A nanobody series against the RimP N-terminal domain-containing protein of Mesomycoplasma

The site posed a problem of mixed chemistry. Leucines and isoleucines from the target's strands and helical surface lay among acidic side chains and polar loops, so a binder had to cover hydrophobic surface while accommodating the charges and hydrogen-bonding groups around it. The target was the ribosome maturation factor RimP N-terminal domain-containing protein from Mesomycoplasma, and the sequence used may be one domain of it.

Target sequence: MDLIEQLKNEFKQILSINFVQENGLNYLRIVTDYRSLKEVEKISIEISDFIDKIETNEKNFILEVLSRGQEFQND

Starting nanobody (VHH): QLQLVESGGGLVQAGGSLRLSCTASGSNYSMGWFRQGPGKEREFVAVIFWGDGDTYYVDSVKGRFTISRDNAKNTLYLQMNSLKSEDTAVYYCAAGFGEYHVRFLYWGKGTRVTVSS

Folding the sequences together gives this model.
């Protein structure tokens, strides 16, 4: 099971999750259903810990965990 | 709580070299360098991952900058060669959790690098 599938199964608050390559480095960019900085920081720690505990072939990326922003609401 | 202390910044002529150091109060972190130039947002420069020691660089510094670390001293280095005026910035040491990924959590106060023409 790939990393994205494992994260979606473990964290139901994930709205979107993608690898994005920018300026020579790979980012795992996760948008969550949380709106507060405190909630986003808490789930970021949990996601980071989960990634370290599972077997995966994905490596060497920056983890970015974001709130669902005002932009989703302005569609 | 990890503490990061940068040193090695200064004034250097274009084409010159400078080595930055960052001493960490702990170990087992992926570490990297970011920089913020005048009137610009902070940008990624380089990272070294804890799990495998692999290094990655922003395209504009590839071949000129080298990130390395001395695990015995908990010290991160950035060797900067062939410096250009566009490299003028405050350089920040950063560290974070993760073995094969990183979420940067800890930041130093920065060290200033000025490249004169």
């Amino acid at each position: 099971m790939d990393l994205i599938e494992q994260l979606k199964n473990e964290f139901k608050q994930i709205l979107s999750i993608n690898f994005v390559q920018e300026n020579g480095l790979n980012y795992l960019r996760i948008v969550t259903d949380y709106r507060s900085l405190k909630e986003v920081e808490k789930i970021s720690i949990e996601i980071s810990d989960f990634i370290d505990k599972i077997e995966t072939n994905e490596k060497n990326f920056i983890l970015e965990v974001l709130s669902r922003g005002q932009e989703f609401q302005n569609d | 709580q990890l503490q990061l202390v940068e040193s090695g910044g200064g004034l250097v002529q274009a084409g010159g070299s400078l080595r930055l150091s960052c001493t960490a109060s702990g170990s087992n972190y992926s570490m990297g360098w970011f920089r913020q130039g005048p009137g610009k947002e902070r940008e990624f420069v380089a990272v070294i991952f804890w799990g495998d020691g692999d290094t990655y660089y922003v395209d504009s510094v590839k071949g000129r900058f080298t990130i390395s670390r001395d695990n015995a001293k908990n010290t991160l280095y950035l060797q900067m060669n062939s410096l250009k005026s566009e490299d003028t910035a405050v350089y920040y040491c950063a560290a974070g959790f993760g073995e094969y990924h990183v979420r940067f959590l800890y930041w130093g106060k920065g060290t200033r690098v000025t490249v004169s023409s």

Residues are numbered sequentially along each chain, without an antibody numbering scheme. All structures and effects on binding were computed rather than measured, and they may be mistaken. Each variant was made from and compared with the parent, meaning the best design at that point.

1. Y100T left predicted binding unchanged. The binder's Y100 had rested against target K59 and shared a main-chain hydrogen bond with target N60, both in a loop. Threonine kept the two interactions, which suggested that the aromatic ring was dispensable. The starting design remained the parent.

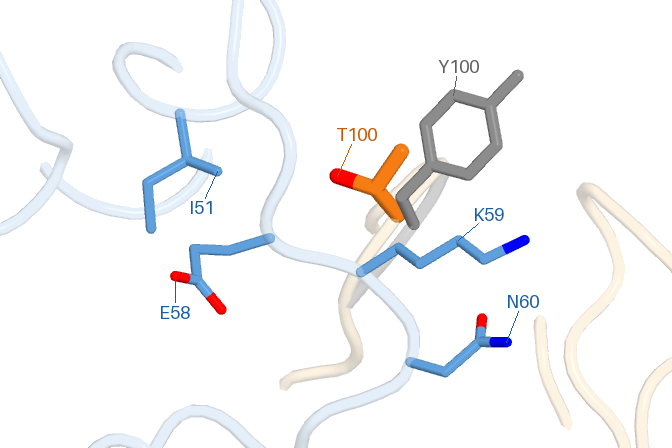
Y100T beside target I51, E58, K59 and N60, with the old side chain in gray, the new one in orange and target residues in blue. Each close-up shows one of several predicted models, with close polar atoms joined by dashes; the text follows the consensus of the predictions, so the two can differ.

2. Y100G/H101G was a poorer predicted binder. In the parent, H101 donated or accepted a hydrogen bond at S48 on the target helix and nestled against target I51, F61 and L63, while Y100 leaned on target K59. The variant could not be placed reliably on the target. Adjacent glycines remove packing surface and loosen a loop, but this pair did not show which swap mattered more.

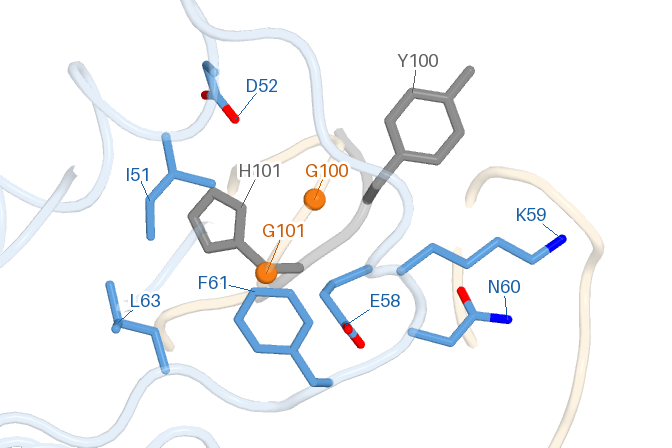
Y100G/H101G with target I51, K59, N60, F61 and L63.

3. D54E/Y100E ranked about level with the parent and was not kept. The binder's D54 had been hydrogen-bonded to target N60, which the longer glutamate only grazed. E100 preserved the contact with target K59 and the main-chain bond to N60. The bond from position 54 therefore seemed to count for little, unless the two swaps offset each other.

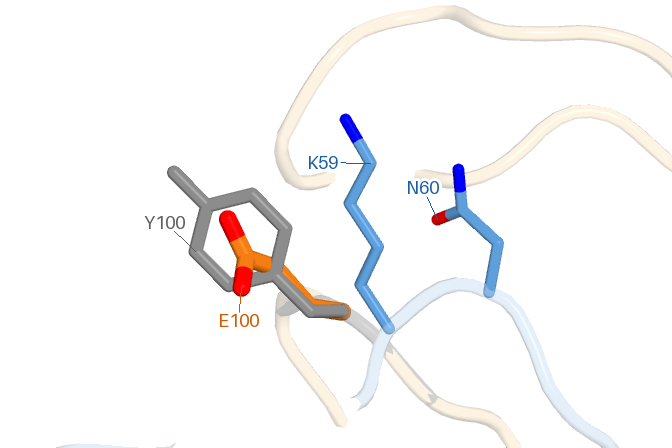
The Y100E swap next to target K59 and N60.

4. With H101N, predicted affinity fell. No dependable model of the complex emerged, so the new contacts were unknown. Asparagine can form hydrogen bonds, but it is smaller than histidine and has no ring. It probably could not both reach target S48 and fill the space against target I51, F61 and L63.

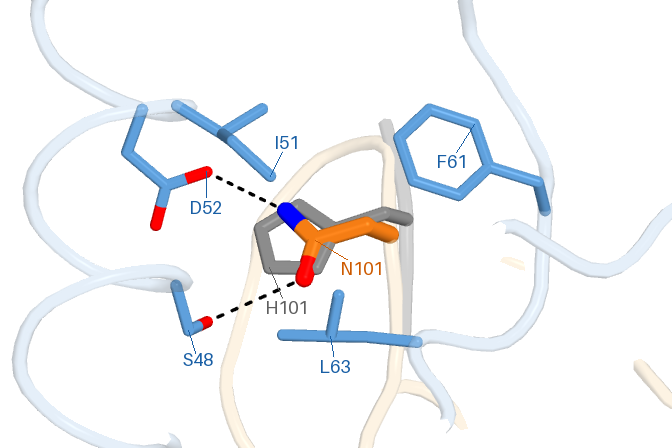
H101N among target S48, I51, D52, F61 and L63.

5. R103H made no appreciable difference to predicted binding. Histidine lay against target S44 and L63 as arginine had, and the binder's L105 picked up a contact with I45 on the target helix. Arginine's positive charge appeared unnecessary here, and the added contact brought no net benefit. The parent stayed the same.

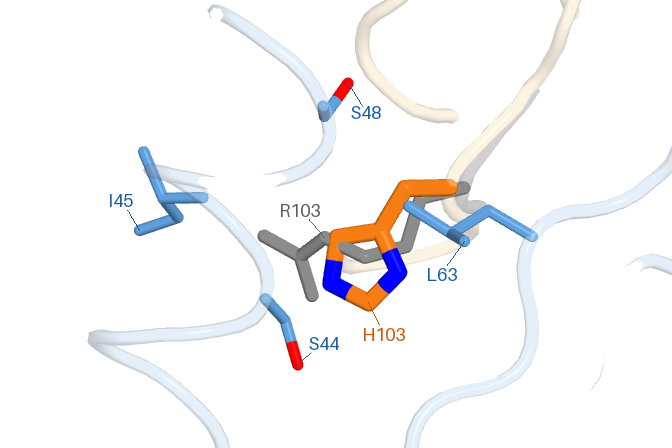
R103H alongside target S44, I45, S48 and L63.

6. V47W/D54Y ranked far lower. In the parent, framework residue V47 touched L25 on a target strand, and D54 bonded to target N60. The variant's binding geometry was uncertain. Both swaps put large aromatic groups in place of small side chains, so crowding was a plausible cause, though neither could be blamed individually.

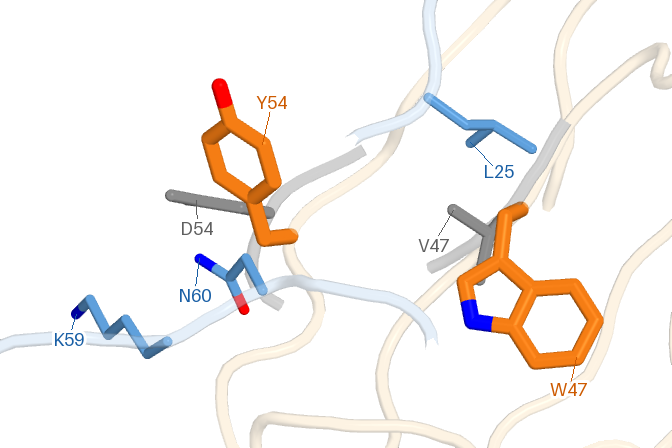
V47W/D54Y near target L25, K59 and N60.

7. Y100L/H101N reduced predicted binding. The swaps replaced the side chain resting on target K59 and the histidine spanning target S48, I51, F61 and L63, and the model did not settle on a trustworthy arrangement. H101N had already ranked lower by itself and could account for the result, leaving the effect of leucine unresolved.

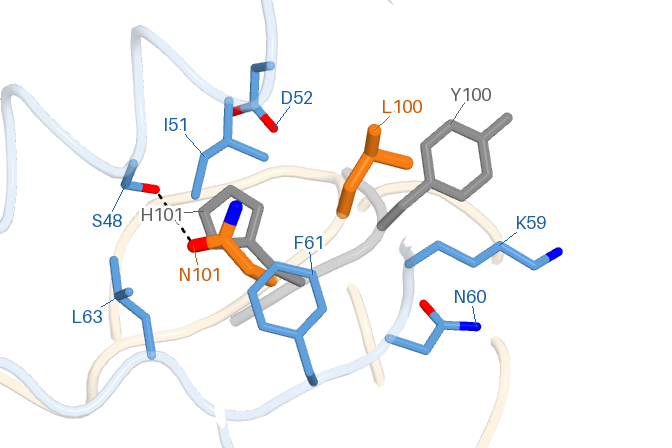
Y100L/H101N with target S48, I51, K59, N60, F61 and L63.

8. F104V gave a poorer predicted binder. The binder's F104 had covered I62 on a target strand, and the variant's contacts could not be assigned with confidence. Valine is also hydrophobic but much shorter, so the position probably depended on the reach or breadth of the phenyl ring.

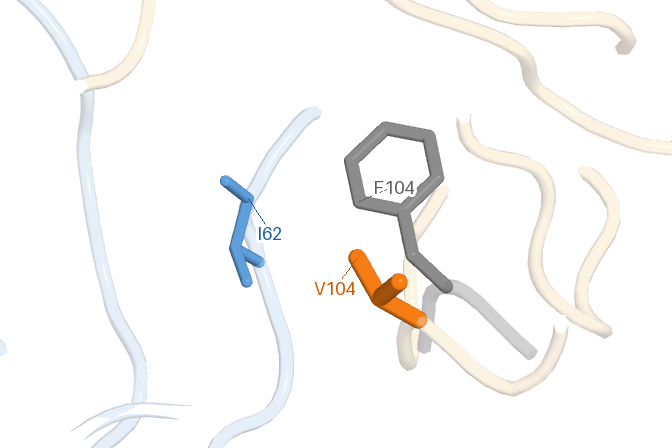
F104V opposite target I62.

9. After F97Y, predicted binding was essentially unchanged. Both rings merely brushed S48 on the target helix, and the added hydroxyl found no hydrogen-bond partner on the target. The starting design continued as the parent.

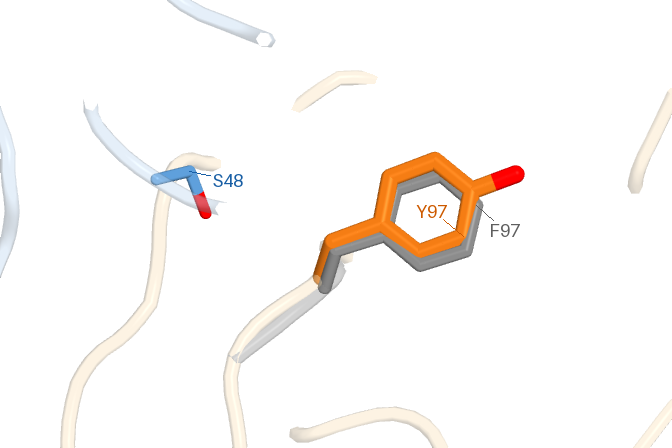
F97Y near target S48.

10. With R103V, predicted affinity rose sharply. Valine kept the contact with target L63 and gave up the one with target S44. Elsewhere, the binder's F44 came against target I62, and its F97 and L105 both met target I45. A compact, β-branched side chain favors an extended backbone and suits a leucine neighbor, so it may have seated the loop better than arginine or histidine did. The L105 contact alone was an unlikely explanation, since R103H had also produced it. This variant became the parent.

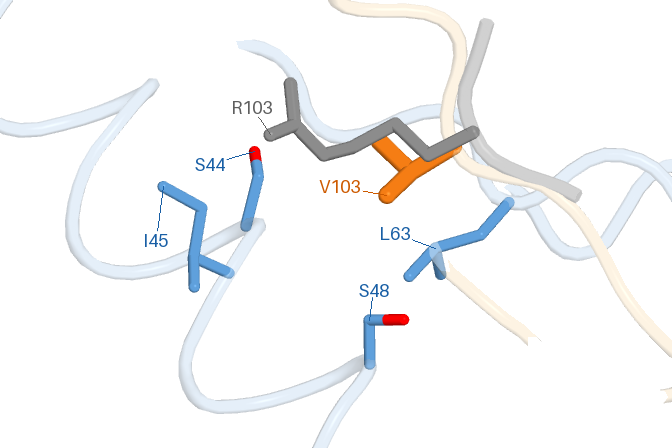
R103V alongside target S44, I45, S48 and L63.

11. H101G ranked far below the new parent. Glycine still made a hydrogen bond to target S48, through its main chain, but the packing against target I51, F61 and L63 was gone. The binder's F44 and V102 also lost touch with target I62, and its D54 lost the bond to target N60. New contacts from binder F97 to target S48 and D49 did not compensate. Together with H101N, this pointed to the space filled by the histidine ring as its main contribution.

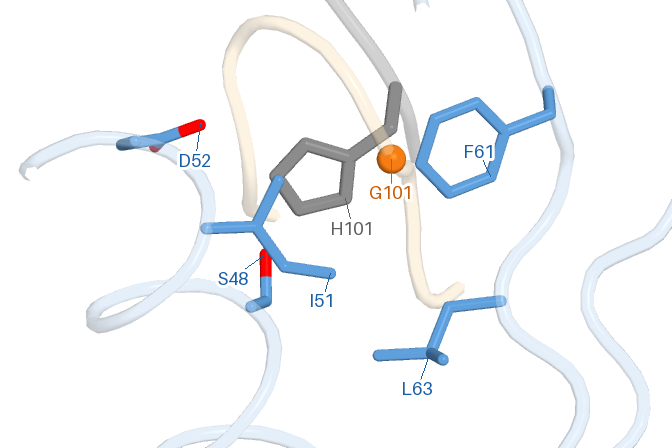
H101G among target S48, I51, D52, F61 and L63.

12. V102R greatly reduced predicted binding. The binder's V102 had paired its main chain with those of target F61 and L63, in the manner of a β-sheet, while its side chain lay on target I62. No reliable complex was obtained with arginine. A long, charged side chain probably fitted this hydrophobic spot badly and may have disturbed the backbone pairing.

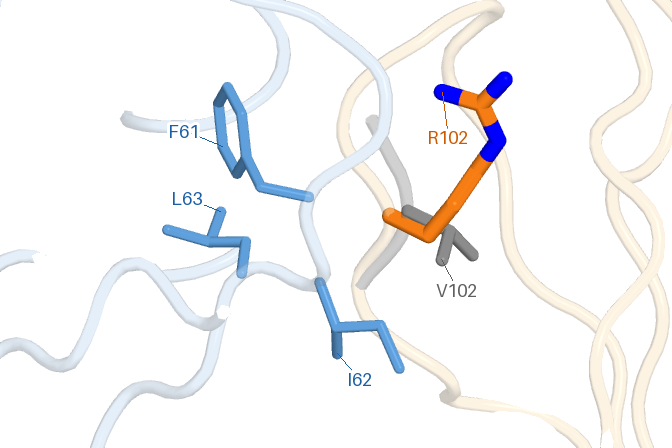
V102R against target F61, I62 and L63.

13. Predicted affinity fell with Y100G. The main-chain bond to target N60 survived, but the contact with target K59 disappeared, and the binder's F97 came away from target I45. Threonine and glutamate had both been tolerated in the earlier parent. The position thus seemed to need some side chain, either to rest on K59 or to restrain the loop.

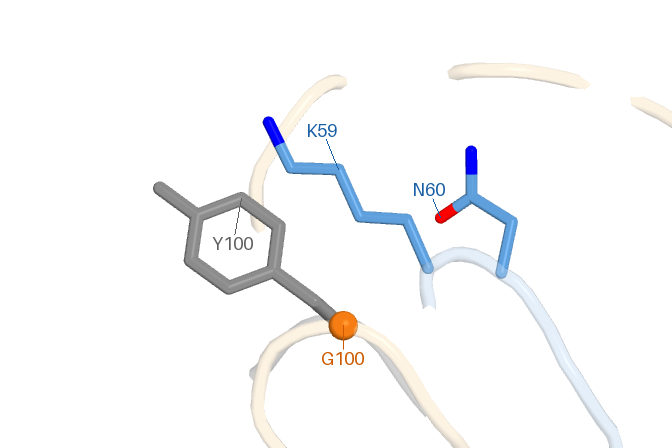
Y100G next to target K59 and N60.

14. V102R/V103M was a much poorer predicted binder. The parent's two valines had lain on target I62 and L63, and the placement of their replacements was too uncertain to interpret. V102R alone had caused a large drop, so the result said little about methionine at 103.

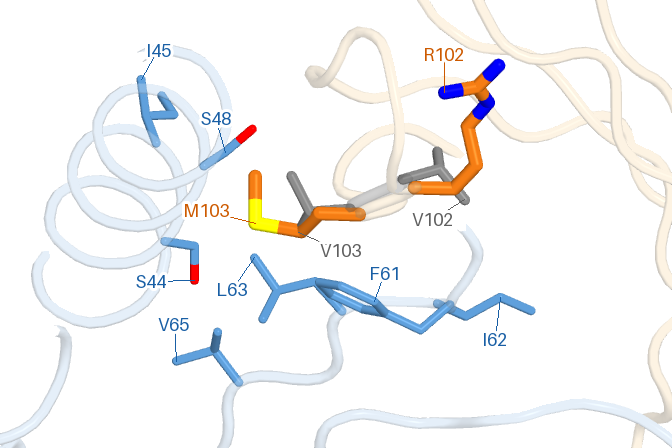
V102R/V103M with target S44, I45, F61, I62, L63 and V65.

15. F49Q/D54Q ranked lower. The binder's F49 had lain across target L25, N60 and F61, whereas Q49 only skimmed N60, and Q54 held no lasting contact with the target. Binder V47 left target L25, and binder D52 lost its salt bridge to target K59 and its hydrogen bond to N60. In exchange, binder V58 reached target L25, and binder D59 met target N23 through packing and a main-chain bond. Losing the aromatic ring may have let this face of the nanobody shift, although F49Q was never tested alone.

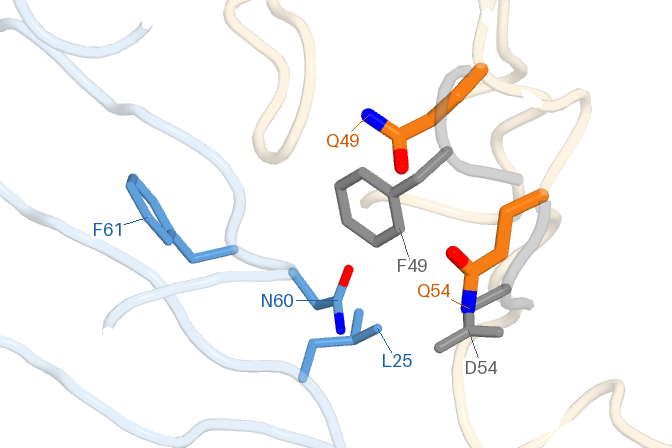
F49Q/D54Q near target L25, N60 and F61.

16. D54N/F97R improved predicted binding. N54 kept the hydrogen bond to target N60. R97 stayed against target I45, as phenylalanine had, and added a salt bridge to target D49, while the binder's D52 lost its salt bridge to target K59. Arginine's aliphatic stem and charged tip suit a helix with an isoleucine and an aspartate one turn apart. That offered a likely explanation, but the two swaps were not separated, and both were carried forward.

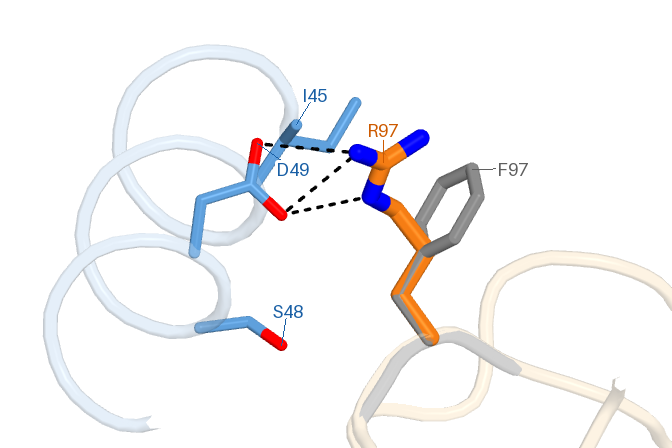
The F97R swap beside target I45, S48 and D49.

The best design overall was D54N/F97R/R103V, which ranked far higher than the start and had a confidently modelled interface.

Final sequence: QLQLVESGGGLVQAGGSLRLSCTASGSNYSMGWFRQGPGKEREFVAVIFWGDGNTYYVDSVKGRFTISRDNAKNTLYLQMNSLKSEDTAVYYCAAGRGEYHVVFLYWGKGTRVTVSS

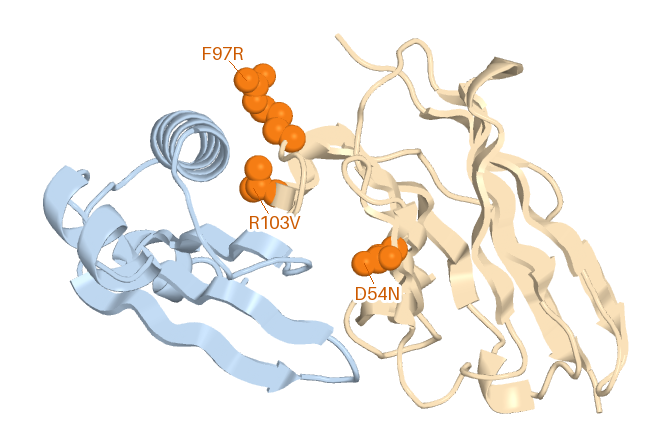
The whole final complex, with the target in pale blue, the binder in pale orange and the side chains changed by D54N/F97R/R103V as orange spheres.

The predictions favored an interface built on binder residues 100 to 104, with their backbone paired to target N60, F61 and L63. Position 101 did best with histidine, which combined a hydrogen bond to target S48 with packing between helix and strand. Valine suited 102 and 103, against target I62 and L63, and the swap to valine at 103 gave the one large predicted gain. Position 104 preferred phenylalanine to a smaller hydrophobic residue, whereas 100 accepted quite different side chains.

Around that core, the favored design covered target L25 with binder F44, V47 and Y56, set F49 against target N60 and F61, and offered N60 hydrogen bonds from binder D52, N54 and Y56. Along the helix, binder L105 and R97 covered target I45, with the arginine also pairing with target D49. The predictions argued against glycine at 100, a smaller residue at 101 or 104, and arginine at 102. They also disfavored bulky aromatics at 47 and 54 together, and glutamines at 49 and 54 together.